The target is a winged helix-turn-helix transcriptional regulator from unclassified Chloroflexota, possibly just one domain of it.

Target sequence: MKQLVLDNVAHRVWLGAEEILLTPREFAVLSYLIRYTGRLVTDTELLSVIWGSDDVIGDAALRTVIKRLRRKLGDDPKHPRYITTVWGHGYRFERQIE

Starting antibody Fv, with heavy chain (HC) and light chain (LC) each numbered sequentially: VH: QVQLKESGPGLVAPSQSLSITCTVSGFSLTSYEINWVRQPPEKGLEWLGMIFPIGDTDYNSALKSRLSITKDNSKSQVFLKMNSLQTDDTARYYCAMSTIEIPGLYWGQGTLVTVSA VL: NIMMTQSPSSLAVSAGEKVTMSCKSSQSVSLQYSISDYLAWYQQKPGQSPKLLIYWASTRASGVPDRFTGSGSGTDFTLTINSVQTEDLAVYYCHQSLSGHTFGGGTKLEIK

All structures and binding outcomes here are computed predictions, not measurements.

Trial 1 makes LC S36L/S97V, and predicted binding weakens relative to the starting design, which stays the running best. Leu36 adds contact with target Val9 but gives up the serine's hydrogen bond to the target Asn8 backbone, and LC Ser34 loses its bond to target Leu6. Val97 keeps its backbone bond to target Arg35. The lost hydrogen bonds may be the cost, though neither swap is tested alone.

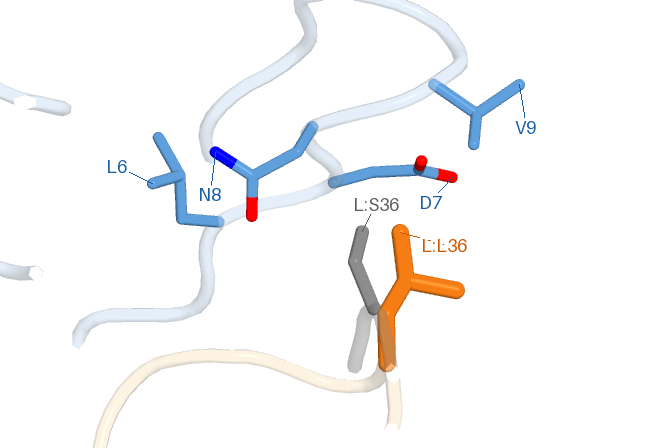
LC S36L near target Leu6, Asp7, Asn8 and Val9, with the old side chain gray, the new one orange and target residues blue. In every panel, a dashed line is a polar contact in that particular model; the text goes by what most predictions agree on, which may be fewer bonds.

In trial 2, the LC Y33S/W56E variant is predicted to bind far less tightly than the running best. Tyr33, in CDR-L1, lies against target Leu4, Ile34, Phe93 and Gln96 and hydrogen-bonds to Leu6, Glu94 and Gln96. Trp56 covers target Asn8 and Val9. With both rings gone, the model cannot place the binder reliably.

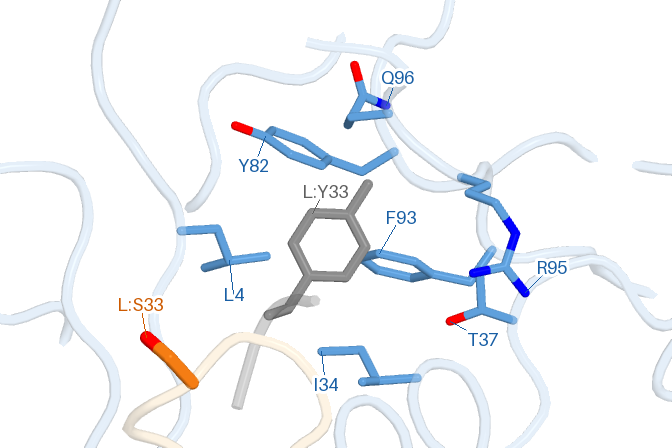
LC Y33S, laid onto the earlier design's pose, near target Leu4, Ile34, Phe93 and Gln96.

Trial 3 pairs HC P53G with LC Y33D, and modelled binding is greatly diminished. Again no dependable pose emerges. Glycine removes the proline ring that rests on target Val49, while aspartate offers a charge to a largely nonpolar patch. Either could contribute.

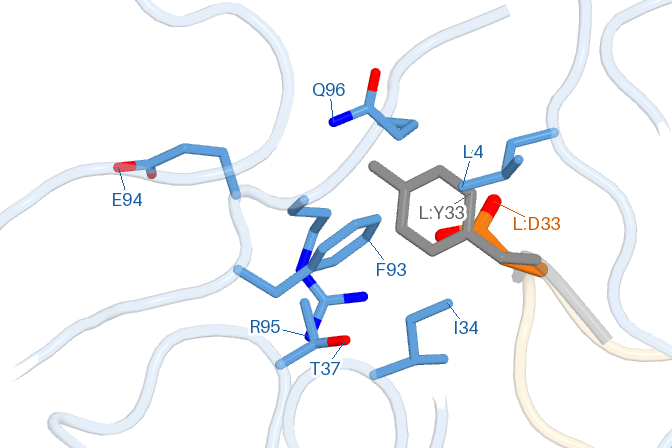
LC Y33D near target Leu4, Ile34, Phe93 and Gln96.

Trial 4 tries LC I35T/S36I, and the running best is expected to remain much the better binder. Ile35 pairs its backbone with target Leu6 and leans on Asp7, while Ser36 bonds to Asn8. The variant's placement is uncertain, so disruption of this pairing along the target strand is only a plausible explanation.

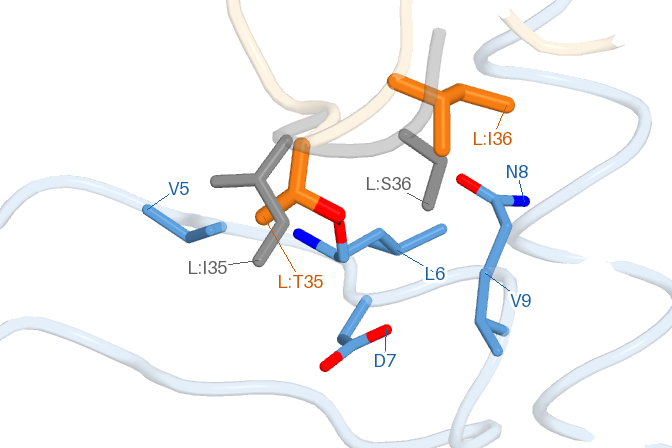
LC I35T/S36I beside target Val5 through Val9.

In trial 5, LC Y33R alone sharply decreases predicted affinity and leaves no trustworthy pose. This isolates position 33. Arginine is long, but its flexible, charged side chain is probably a poor substitute for a flat ring among target Leu4, Ile34 and Phe93.

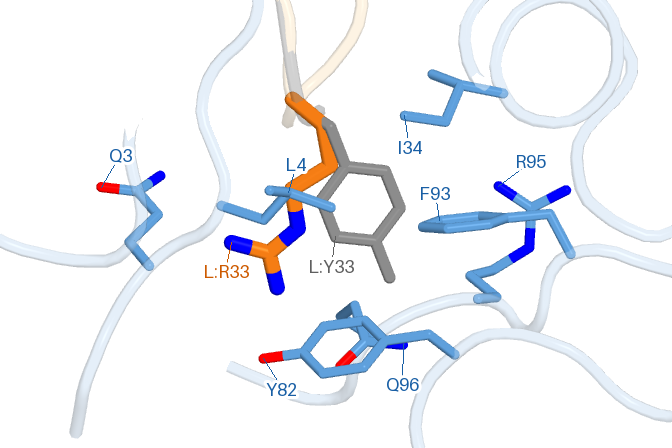
LC Y33R near target Leu4, Ile34, Tyr82 and Phe93.

For trial 6, HC S31I, the predicted outcome is a wash, and the swap is not kept. The serine's hydrogen bond to the target Ser48 backbone gives way to isoleucine touching target Gly52, apparently an even trade.

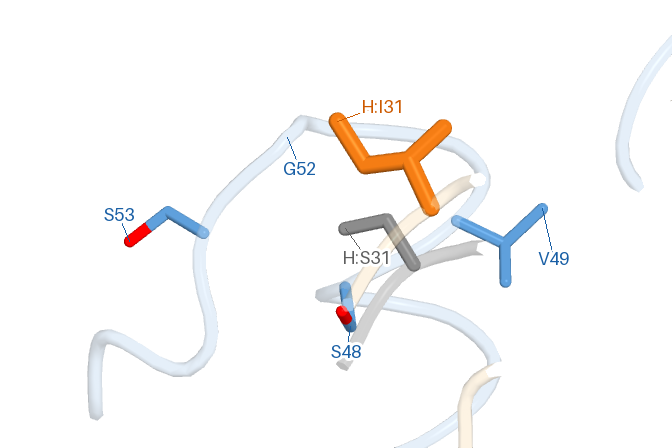
HC S31I near target Ser48, Val49, Gly52 and Ser53.

Trial 7 makes HC I100Y, and predicted binding improves, giving a new running best. At this CDR-H3 position isoleucine contacts only target Tyr32, whereas tyrosine also reaches Ala28, Val49 and Ile50. The larger ring likely fills space between target helices that isoleucine leaves open.

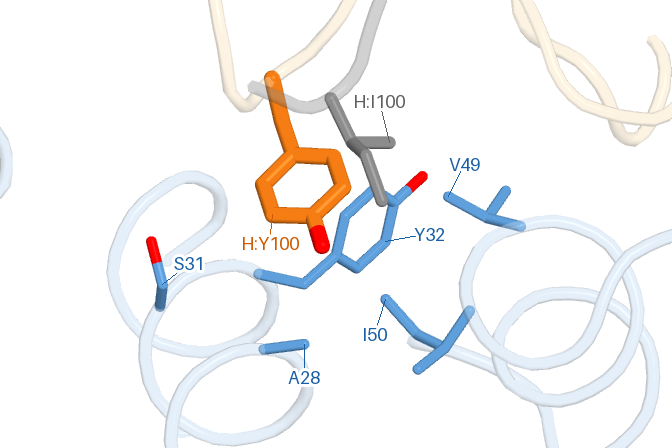
HC I100Y among target Ala28, Ser31, Tyr32, Val49 and Ile50.

In trial 8, the variant carrying HC P53A and LC Y33R is predicted to bind far less tightly than the running best. Arg33 keeps the backbone bond to target Leu6 and contact with Gln96, but loses Leu4, Ile34, Tyr82 and Phe93. Ala53 only grazes target Val49 and Glu45. Trial 5 suggests that the arginine could account for the loss by itself.

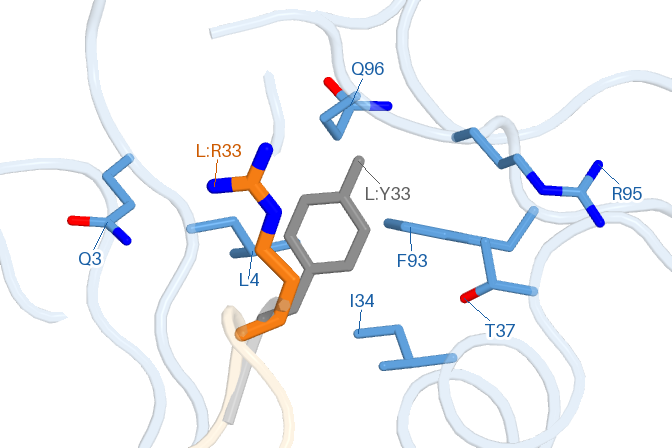
LC Y33R near target Leu4, Ile34, Phe93 and Gln96.

Trial 9 makes LC S34I, and modelled binding is diminished. The new isoleucine meets the target's own Ile34 but cannot make serine's hydrogen bonds to target Leu6 and Asn8. Neighbors suffer too: LC Leu31 loses target Ile34, LC Gln32 its bond to target Gln96, and LC Tyr33 target Tyr82. The added bulk seems to unsettle the loop.

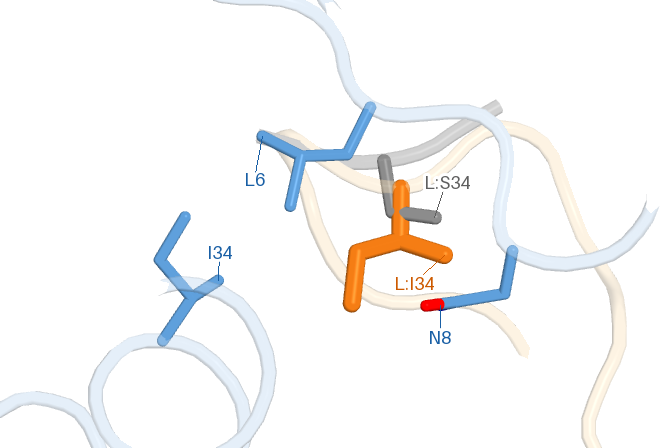
LC S34I near target Leu6, Asn8 and Ile34.

With LC S99N in trial 10, the running best is expected to be matched, and it stays in place. Neither serine nor asparagine holds a lasting contact with the target from this CDR-L3 position. LC Tyr33 slips off target Tyr82 at no evident cost.

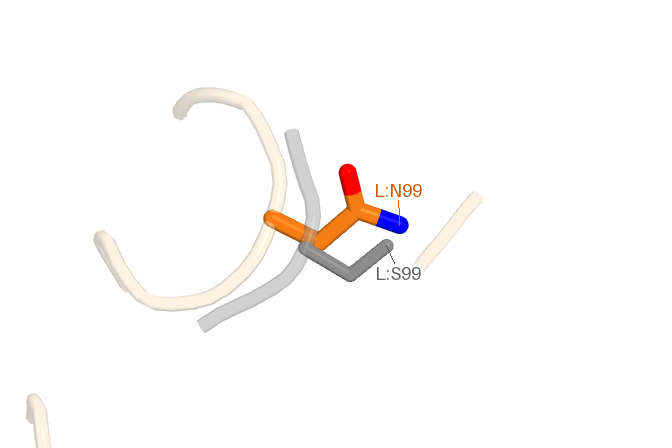
LC S99N, with no target residue close enough to draw.

In trial 11, LC Y33F/S97Y decreases predicted affinity. Phe33 keeps most of the ring contacts but, lacking a hydroxyl, loses the bonds to the target Glu94 and Gln96 backbone. Tyr97 only brushes target Arg35, and the backbone bonds to that arginine from LC positions 97 and 98 both disappear. The blame cannot be divided between the swaps.

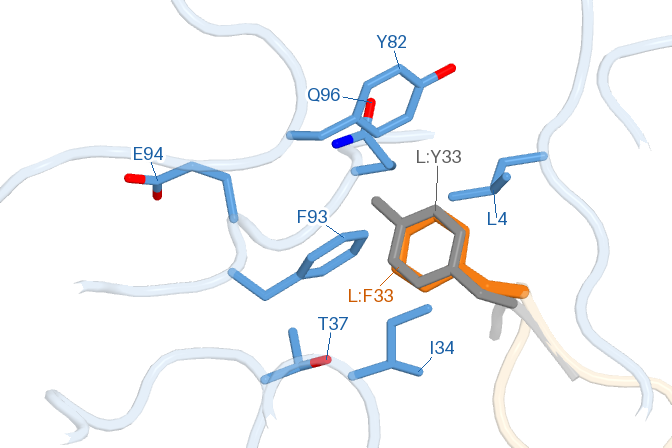
LC Y33F near target Leu4, Ile34, Phe93, Glu94 and Gln96.

For trial 12, HC T30H with LC S34I, the predicted outcome is a gain, and both swaps enter the running best. His30 keeps threonine's backbone bond to target Ser48. LC Ile34 again trades hydrogen bonds for packing, now on target Leu6 and Ile34, while HC Tyr100 adds a bond to target Ala28 and contact with target Ser31. Since S34I alone loses in trial 9, histidine makes the difference in this setting, although its own contacts do not show why.

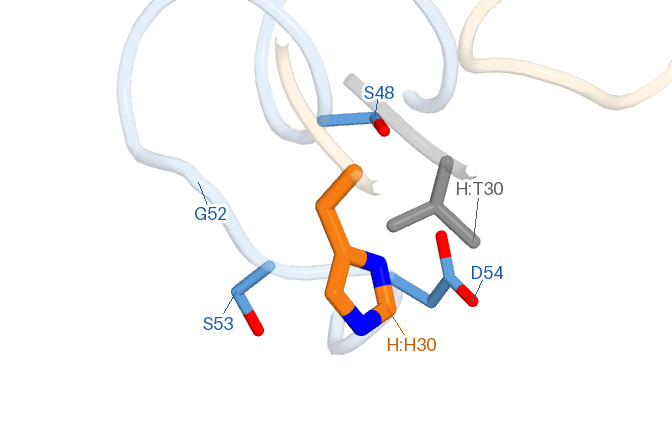
HC T30H near target Ser48, Gly52, Ser53 and Asp54.

Trial 13 makes HC I54L/G104L, and predicted binding improves, so the pair is carried forward. Leu54 extends isoleucine's contact with target Thr44 to Glu45. Nearby, HC Phe52 picks up contact with target Arg39 and HC Asp56 forms a salt bridge to it, despite also nearing target Glu45. HC His30 and Tyr100 give up their bonds to target Ser48 and Ala28. Leu104 has no stable target contact, so any effect is presumably indirect. A better-seated CDR-H2 may explain the gain, but neither swap is isolated.

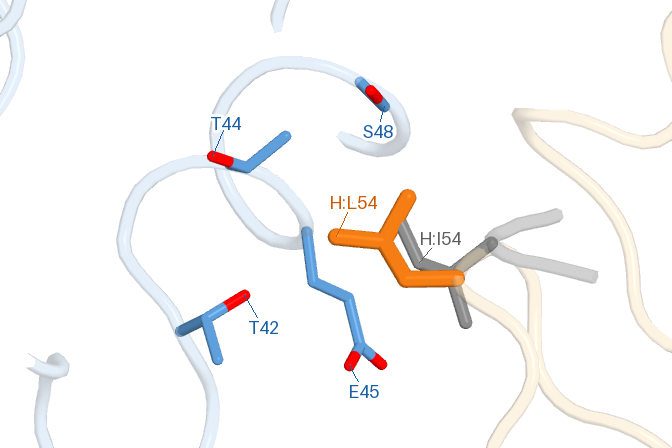
HC I54L near target Thr42, Thr44, Glu45 and Ser48.

In trial 14, the LC I34D variant is predicted to bind less tightly than the running best. Aspartate hydrogen-bonds to target Asn8 and touches Leu6, but loses the packing on target Ile34, and HC Tyr100 loses a backbone bond to target Arg35. One hydrogen bond probably cannot repay placing a charge beside nonpolar residues.

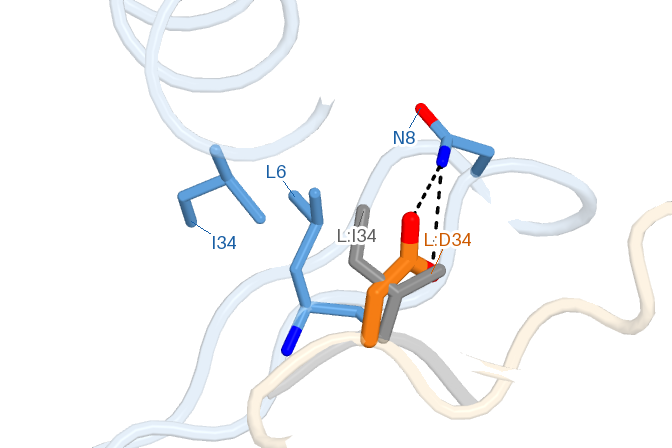
LC I34D near target Leu6, Asn8 and Ile34.

Trial 15 pairs HC H30R with LC A57G, and modelled binding is preserved, so the running best stands. His30 by now only skims target Ser48, and arginine does little more, grazing Ser48 and Ser53. LC position 57 makes no persistent contact with either side chain.

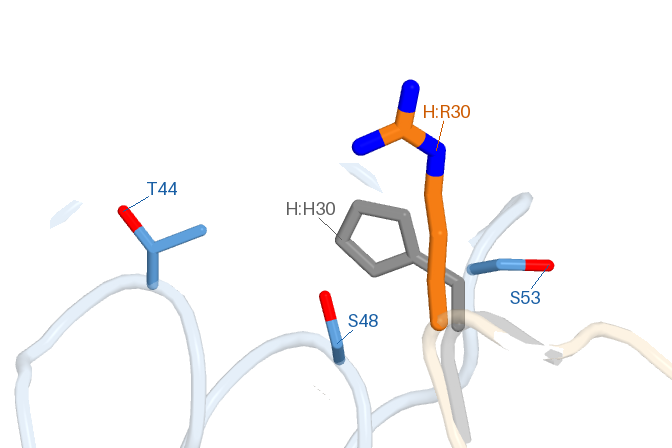
HC H30R near target Thr44, Ser48 and Ser53.

The best design overall is that of trial 13, carrying HC T30H/I54L/I100Y/G104L and LC S34I. Its interface is modelled with confidence, and it is predicted to bind far better than the start.

Final sequence: VH: QVQLKESGPGLVAPSQSLSITCTVSGFSLHSYEINWVRQPPEKGLEWLGMIFPLGDTDYNSALKSRLSITKDNSKSQVFLKMNSLQTDDTARYYCAMSTYEIPLLYWGQGTLVTVSA VL: NIMMTQSPSSLAVSAGEKVTMSCKSSQSVSLQYIISDYLAWYQQKPGQSPKLLIYWASTRASGVPDRFTGSGSGTDFTLTINSVQTEDLAVYYCHQSLSGHTFGGGTKLEIK

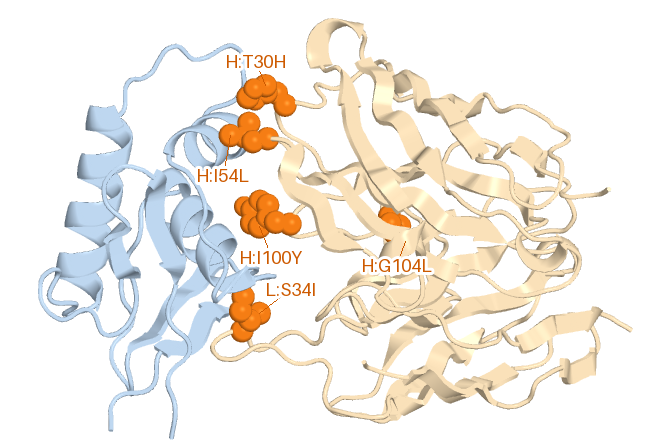
The final complex, with the target pale blue, the binder pale orange and side chains that differ from the start as orange spheres.

The predictions favor a binder with two aromatic anchors: LC Tyr33 against target Leu4, Tyr82, Phe93 and Gln96, and HC Tyr100 against target Tyr32 and Val49. Around these, the best design pairs the backbone of LC 33 and 35 with target Leu6, and bonds the backbone of LC 97, LC 98 and HC 100 to target Arg35. In CDR-H2, it sets nonpolar Phe52, Pro53 and Leu54 against the target and offers acidic Asp56 to target Arg39. At LC 34, isoleucine is favored over aspartate, but beats serine only in the company of HC His30. HC 31 and LC 99 tolerate the swaps tried.

The predictions argue most clearly against arginine at LC 33 and, less directly, against small or acidic residues there. Swaps that remove the LC Trp56 or HC Pro53 ring, put a nonpolar side chain at LC 36, or add bulk at LC 97 also warrant caution, though each loses only as part of a pair.